Mutating an antibody Fv against a Bacteroidota RNA-binding protein

The target is an RNA-binding protein from Bacteroidota: MRVDKFIWCVRFFKTRSLAGEQVRGGKVLLAGLPVKSSRDIKSGDCITIKRHGFDQLYEVLSIPKSRIGAKLVEDYVVNRTPQEELDKEEFLKLARNITRQKGLGRPTKKDRRDIEGFSDS

The starting Fv, numbered sequentially along each chain: VH: EVQLQESGPSLVKPSQTLSLTCSVTGDSESGGSWNWIRKFPGNKLEYMGYISYSGDTYYNPSLKSRISITRDTSKNQYYLQLNSVTTEDTATYYCARSGRYRIIKYWGQGTTLTVSS VL: DVLMTQTPLSLPVSLGDQASISCRSSQSLLIDGFEIFLEWYLQKPGQSPKLLIYKTSNRASGVPDRFSGSGSGTDFTLKISRVEAEDLGVYYCFQDFMMRYTFGAGTKLELK

This is the structural model for those sequences.
Amino acid sequence: MRVDKFIWCVRFFKTRSLAGEQVRGGKVLLAGLPVKSSRDIKSGDCITIKRHGFDQLYEVLSIPKSRIGAKLVEDYVVNRTPQEELDKEEFLKLARNITRQKGLGRPTKKDRRDIEGFSDS
Amino acid sequence: EVQLQESGPSLVKPSQTLSLTCSVTGDSESGGSWNWIRKFPGNKLEYMGYISYSGDTYYNPSLKSRISITRDTSKNQYYLQLNSVTTEDTATYYCARSGRYRIIKYWGQGTTLTVSS
Amino acid sequence: DVLMTQTPLSLPVSLGDQASISCRSSQSLLIDGFEIFLEWYLQKPGQSPKLLIYKTSNRASGVPDRFSGSGSGTDFTLKISRVEAEDLGVYYCFQDFMMRYTFGAGTKLELK
Repeated sequence: MRVDKFIWCVRFFKTRSLAGEQVRGGKVLLAGLPVKSSRDIKSGDCITIKRHGFDQLYEVLSIPKSRIGAKLVEDYVVNRTPQEELDKEEFLKLARNITRQKGLGRPTKKDRRDIEGFSDS
Repeated sequence: EVQLQESGPSLVKPSQTLSLTCSVTGDSESGGSWNWIRKFPGNKLEYMGYISYSGDTYYNPSLKSRISITRDTSKNQYYLQLNSVTTEDTATYYCARSGRYRIIKYWGQGTTLTVSS
Repeated sequence: DVLMTQTPLSLPVSLGDQASISCRSSQSLLIDGFEIFLEWYLQKPGQSPKLLIYKTSNRASGVPDRFSGSGSGTDFTLKISRVEAEDLGVYYCFQDFMMRYTFGAGTKLELK
């Protein structure tokens, strides 16, 4: 399965088009290097997703046939994100909530999530 | 909280199939897996395999020809079968629950199984 | 194969001593500069194994702060700052990277 399809199938991005854009933008790494959209993903591959202000790291367990439900994601990938990066993500979520509550005006937290297409949990 | 309990025979003859049941209560974890681990005499632990939340299985290559892990989700029960046992399969058998990040967090009490004539 | 070499295999102590247990992997547990996780388990006499440390250095819920985990790459350490009687038992390191699920051989922490 191509990496651009795979990262959409496991719900790292909301749409196939967004997933492709992130790969072309150098935001998806395999073994530390930007990957071509056509690169086949296999079990044991390790994928870095570069988000705004933090990185996520996943190990591939298996390849889905199609886009899977959110409850099934952990059957296909293991979240290997270091605690330091998880803490950055939590801090940025907290900072966005404070900014939104104070009305400091910018793209909404929803708009940023929709563009990035990743699930918080 | 998650609780796991192993059950099955305490004695099996060589060449037979070992069959164990893991009964699970209080499991509110989403995703992850149900794992089987055994402890040999002398305290060595061996990871045997898992069945995931989606029903996918993994088996330790050293056991792959002999092991089967299945489940009944309606009963919250998870099953281990080990074929063609020998005295080297004498061990305490544990089922264990992995949660978030696939970290093994909850362990059953263990059941000791002896393979002997 | 990823081998986990755990030393010492037996660690006799007096109560109040500092204890240190080493775990070495035959391969680096790094991806792309990120640490791949190592877990530590304790099996007390007559009990099942319990999670002590996850992600190399994070204490599991209810684990006292006298326990600390550290390390990177191939070399990992569990330290107990002051051993108490409830700490006696067998300690195991564990890794699951690259679908390789490996325990160390165990370290028995016991009274002198």

None of these antibodies has been made or assayed, so all structures and outcomes are predictions.

Step 1 makes heavy-chain S54F and R102Y. Ser54 rests against target Asp75 and hydrogen-bonds to it through its backbone, while Arg102 touches target Leu61 and Val78 and bonds to the backbone of Glu74. Computed binding goes down, and the starting design remains the incumbent. The variant cannot be placed reliably on the target, so it is only a guess that two aromatic rings suit these partly polar sites poorly.

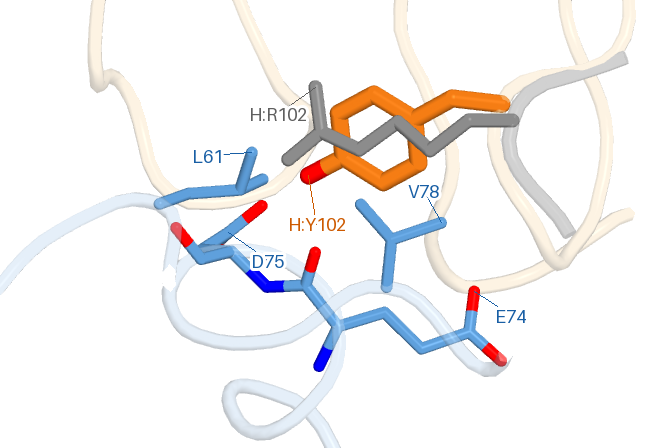
Heavy-chain R102Y, with the old side chain gray, the new one orange, and target Leu61, Glu74, Asp75 and Val78 blue. Only one of the repeated predictions is pictured each time, with dashes for its possible hydrogen bonds; the description keeps to bonds found in a majority of the models.

Step 2 combines light-chain F37N, K55T and N58Y. Phe37 lies against target Arg80, whereas the other two have no consistent partner. Computed binding goes down sharply, and the mutations are dropped. No dependable complex emerges, but losing a ring that covers an arginine is a plausible cost.

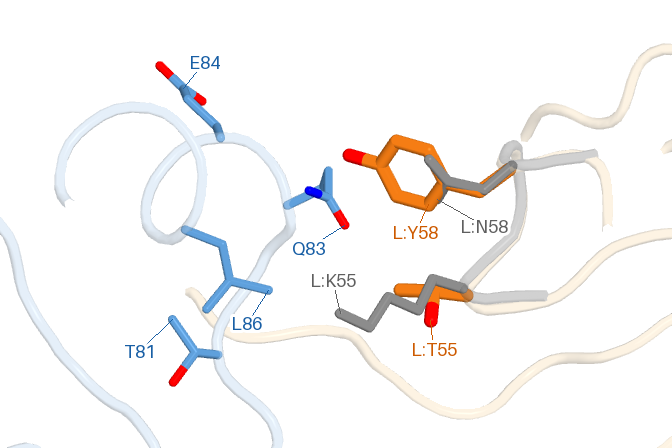
Light-chain N58Y and K55T near target Thr81, Gln83, Glu84 and Leu86.

Step 3 tries heavy-chain S33V and S52H. Ser33 has no lasting contact, and Ser52 only grazes target Asp75. Computed binding goes up, making this the incumbent. His52 sits against target Leu61, Ser62, Asp75 and Tyr76 and hydrogen-bonds to the Asp75 backbone, while Val33 brushes Leu61. Heavy-chain Tyr50 also reaches target Leu61, heavy-chain Ser54 trades Asp75 for a bond to target Ser62, and heavy-chain Arg102 loses its backbone partner. Histidine probably helps by offering both a flat surface and a polar nitrogen, although its effect is not separated from the valine's.

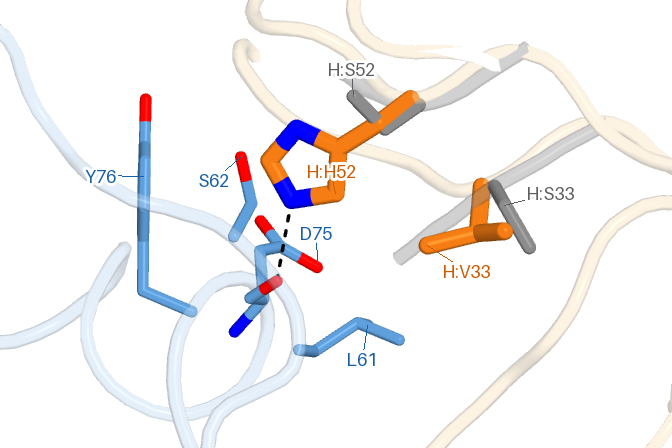
Heavy-chain S52H and S33V with target Leu61, Ser62, Asp75 and Tyr76.

Step 4 makes heavy-chain H52W and Y53I. His52 holds the patch just described, and Tyr53 skims target Tyr76. Computed binding goes down a long way, so the incumbent stays. Trp52 keeps three of the partners and bonds to target Ser62, but loses Tyr76 and the Asp75 backbone bond, while Ile53 finds no stable contact. Heavy-chain Gly32, Tyr50 and Ser54 lose interactions too, suggesting that the larger ring displaces its neighbours.

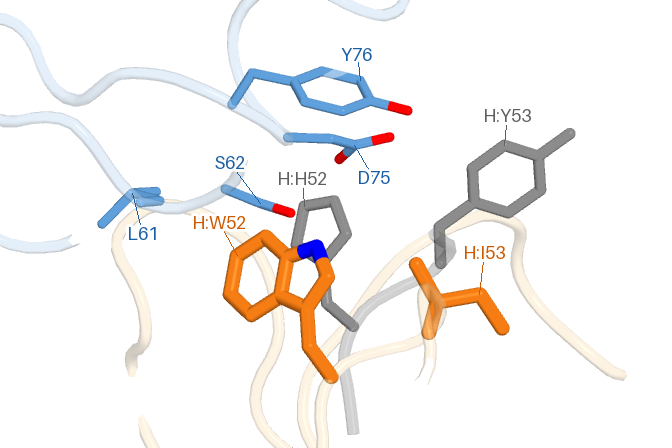
Heavy-chain H52W and Y53I with target Leu61, Ser62, Asp75 and Tyr76.

Step 5 introduces light-chain F34R and M98L. Phe34 touches target Cys46, Leu57 and Arg80, and the Met98 backbone bonds to target Glu59. Computed binding goes up, and both mutations are carried forward. Arg34 lies against target Pro82 instead, Leu98 keeps the backbone bond, and heavy-chain Arg102 comes off target Leu61. These contacts do not explain the gain.

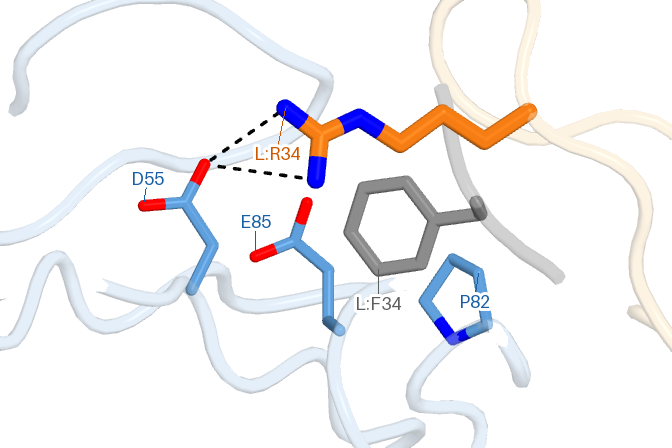
Light-chain F34R near target Asp55, Pro82 and Glu85.

Step 6 pairs heavy-chain R100K with light-chain R34F. Arg100 forms a salt bridge with target Glu74, and Arg34 touches target Pro82. Computed binding hardly moves, leaving the incumbent in place. Phe34 spreads over target Cys46, Ile47, Leu57, Tyr58 and Arg80, and light-chain Phe97 picks up Cys46 and Glu59, but Lys100 only just reaches Glu74. Better packing may be offsetting the lost salt bridge.

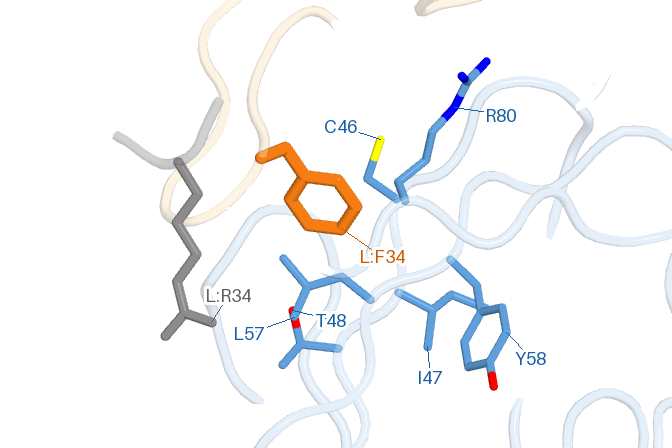
Light-chain R34F among target Cys46, Ile47, Leu57, Tyr58 and Arg80.

Step 7 makes light-chain L38V and A60D, at positions with no regular target contact. Computed binding goes down steeply, and neither is kept. There is no trustworthy pose, and direct contacts offer no explanation. The mutations might disturb the packing that supports the light-chain loops.

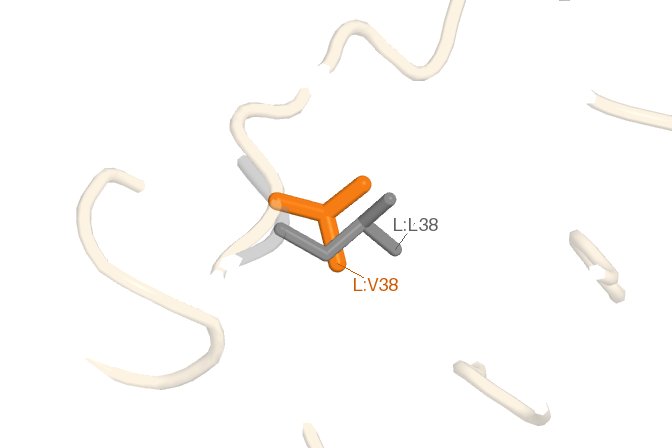
Light-chain L38V, with no target residue close enough to draw.

Step 8 combines heavy-chain G32D, Y50W and R100A. The Gly32 backbone bonds to target Asp75, Tyr50 leans on target Leu61, and Arg100 pairs with target Glu74. With all three, computed binding goes far down and the incumbent stands. The pose is uncertain, but adding a carboxylate and deleting a positive charge beside two target acids is probably unfavourable. The bulkier tryptophan could also contribute.

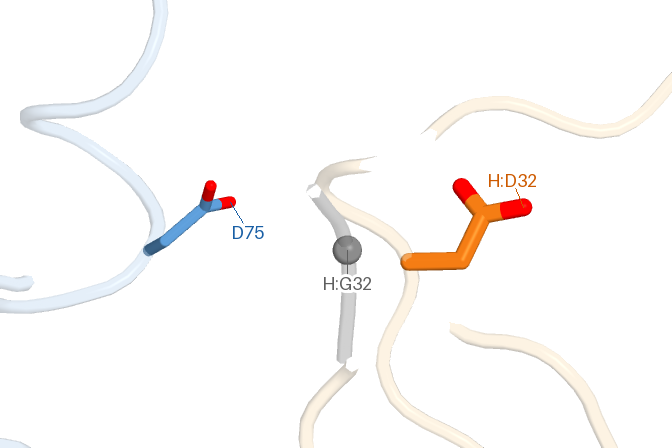
Heavy-chain G32D beside target Asp75.

Step 9 tries heavy-chain Y50M and H52F. Both existing residues touch target Leu61, and His52 also has its wider patch and its bond to the Asp75 backbone. Computed binding goes down heavily, so the pair is discarded. No clear binding mode is predicted. Phenylalanine cannot reproduce histidine's side-chain hydrogen bonding, which may matter, as may the loss of the Tyr50 ring.

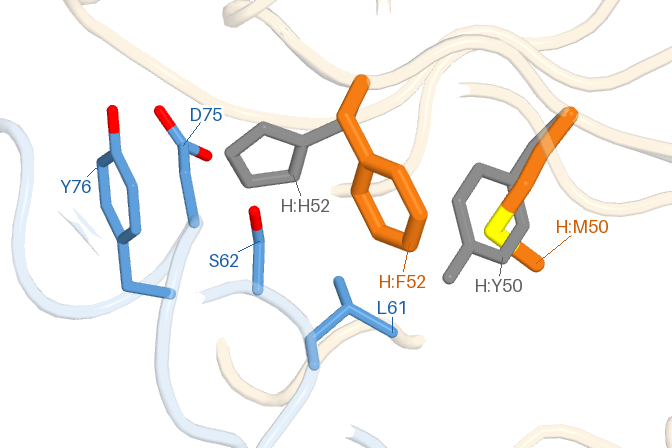
Heavy-chain H52F and Y50M with target Leu61, Ser62, Asp75 and Tyr76.

Step 10 makes heavy-chain R100Y and light-chain F37P. Arg100 supplies the salt bridge to target Glu74, and Phe37 covers target Asn79 and Arg80. The incumbent survives, as computed binding goes down by a wide margin. Without a reliable pose, the likely reasons are chemical: tyrosine lacks the charge, and proline removes an aromatic face while constraining the backbone.

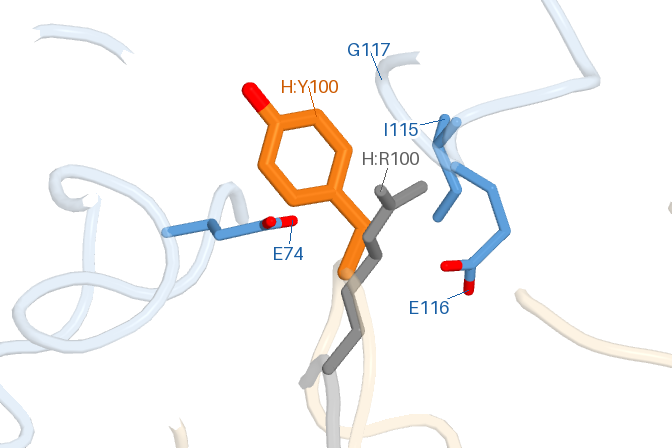
Heavy-chain R100Y near target Glu74, Ile115, Glu116 and Gly117.

Step 11 introduces light-chain D96T and L98K. Asp96 holds target Arg80 by a salt bridge and a backbone hydrogen bond, and the Leu98 backbone bonds to target Glu59. Computed binding stays about level, and the incumbent is retained. Both backbone bonds persist, and Thr96 replaces the salt bridge with a hydrogen bond. A neutral polar group therefore seems adequate at 96, while 98 may be tolerant because its contact uses the main chain.

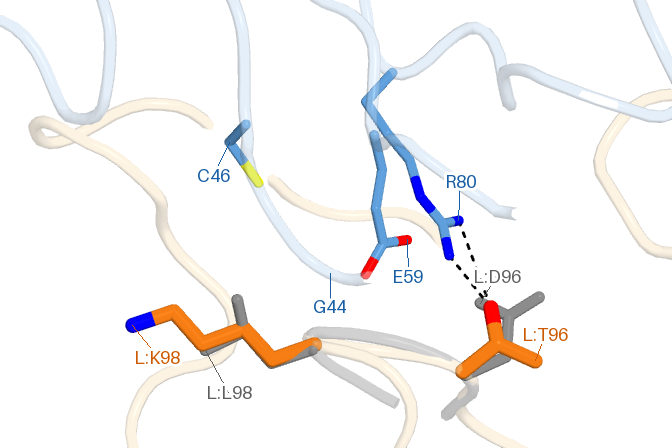
Light-chain D96T and L98K with target Gly44, Cys46, Glu59 and Arg80.

Step 12 pairs heavy-chain R102Q with light-chain F37K. Arg102 touches target Val78, and Phe37 meets target Asn79 and Arg80. Computed binding goes down sharply, and both are rejected. Gln102 keeps Val78 and adds target Leu61 and a bond to the Glu74 backbone, and heavy-chain Asp56 reaches target Ser62. Lys37, however, makes no lasting contact. It is the likelier culprit, since it substitutes a positive charge for a ring next to an arginine.

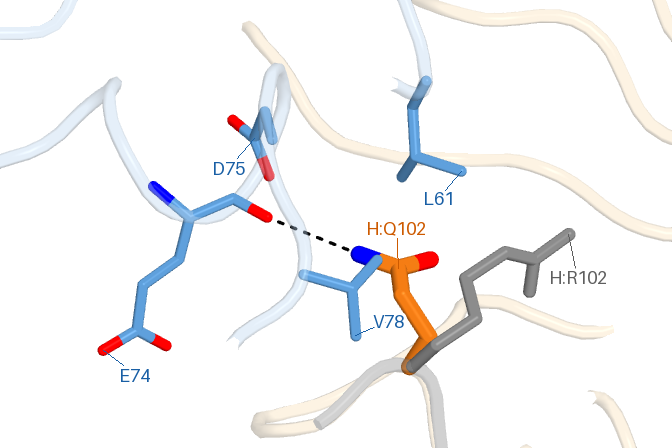
Heavy-chain R102Q with target Leu61, Glu74, Asp75 and Val78.

Step 13 combines heavy-chain R100Y with light-chain I36L and F37Y. Arg100 pairs with target Glu74, Ile36 has no regular partner, and Phe37 rests on target Asn79 and Arg80. Computed binding goes far down, so nothing carries forward. The complex is too uncertain to read. Even an added hydroxyl may be unwelcome at 37, but losing the Arg100 charge could equally be responsible.

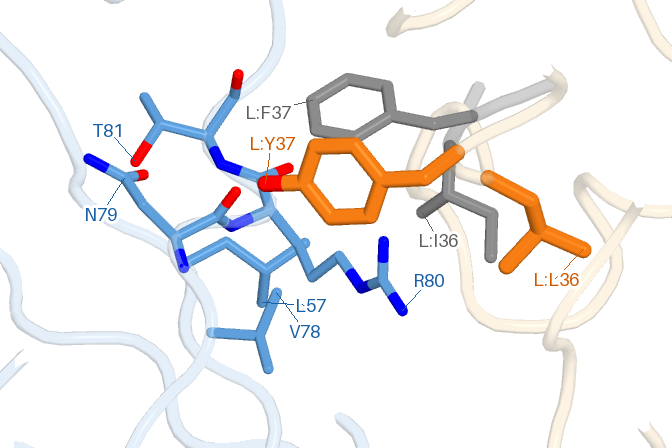
Light-chain F37Y and I36L near target Leu57, Val78, Asn79, Arg80 and Thr81.

Step 14 makes light-chain F37W and D96W. Phe37 lies on target Asn79 and Arg80, and Asp96 makes its salt bridge and backbone bond to Arg80. Computed binding goes down greatly, and the incumbent holds. Both tryptophans touch Arg80, but those polar interactions disappear. Heavy-chain Tyr50 and Asp56 gain bonds to the target backbone, while heavy-chain Gly32, Tyr53 and Tyr101 lose their holds on target Asp75, Leu72 and Asn79, respectively. The extra bulk appears to shift the whole interface.

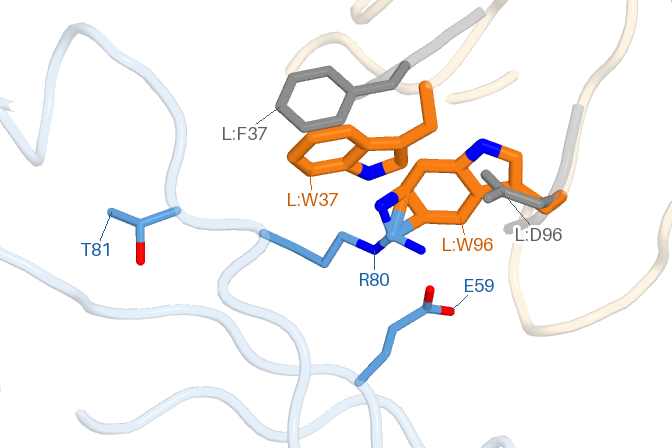
Light-chain D96W and F37W with target Glu59, Arg80 and Thr81.

Step 15 combines heavy-chain G31S with light-chain R34F and D96N. Gly31 grazes target Leu72 and Asp75, Arg34 touches target Pro82, and Asp96 pairs with target Arg80. Computed binding goes up, and the variant becomes the incumbent. Ser31 remains marginal, Phe34 covers target Cys46, Leu57, Tyr58 and Arg80, and Asn96 bonds to Arg80 through both backbone and side chain. Heavy-chain Arg102 regains target Leu61, and light-chain Ile31 and Phe97 add target Ala31 and Cys46, respectively. Restoring the ring while keeping heavy-chain Arg100 may explain the difference from step 6, though no single mutation can be credited.

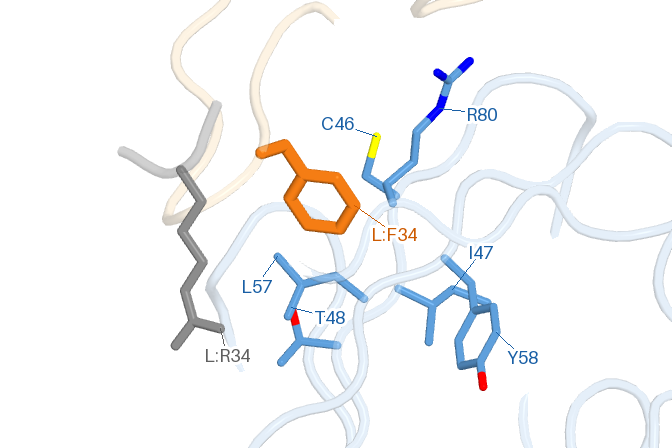
Light-chain R34F among target Cys46, Leu57, Tyr58 and Arg80.

That design is the best overall, with computed binding far above the start. It carries heavy-chain G31S, S33V and S52H and light-chain D96N and M98L: VH: EVQLQESGPSLVKPSQTLSLTCSVTGDSESSGVWNWIRKFPGNKLEYMGYIHYSGDTYYNPSLKSRISITRDTSKNQYYLQLNSVTTEDTATYYCARSGRYRIIKYWGQGTTLTVSS VL: DVLMTQTPLSLPVSLGDQASISCRSSQSLLIDGFEIFLEWYLQKPGQSPKLLIYKTSNRASGVPDRFSGSGSGTDFTLKISRVEAEDLGVYYCFQNFLMRYTFGAGTKLELK

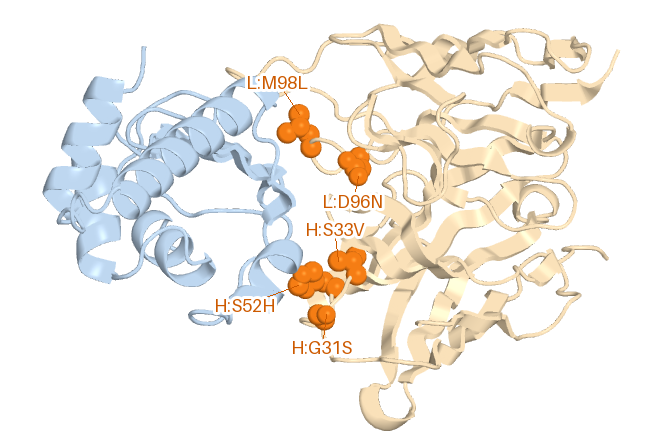
The final complex, with the target pale blue, the binder pale orange, and side chains that differ from the start as orange spheres.

On the heavy-chain side, the predictions favor a compact, hydrogen-bonding ring at 52, where histidine spans target Leu61, Ser62, Asp75 and Tyr76. Tyrosines at 50 and 53 flank it, covering target Leu61, Leu72 and Tyr76. The target's acidic Glu74 and Asp75 appear best served by the salt bridge from heavy-chain Arg100 and the backbone of heavy-chain Gly32.

On the light-chain side, they favor surrounding target Arg80 with Phe37 and a small polar residue at 96, which need not be charged. Light-chain Phe34 and Phe97 cover the surface around target Cys46, although arginine is also tolerated at 34. Light-chain position 98 holds target Glu59 through its backbone with methionine, leucine or lysine.

The predictions argue against replacing light-chain Phe37, enlarging heavy-chain His52, removing the charge at heavy-chain 100, putting tryptophan at light-chain 96, or assuming that residues outside the interface are free to change. Each warning comes from mutations made in combination, so the patterns that recur deserve the most weight.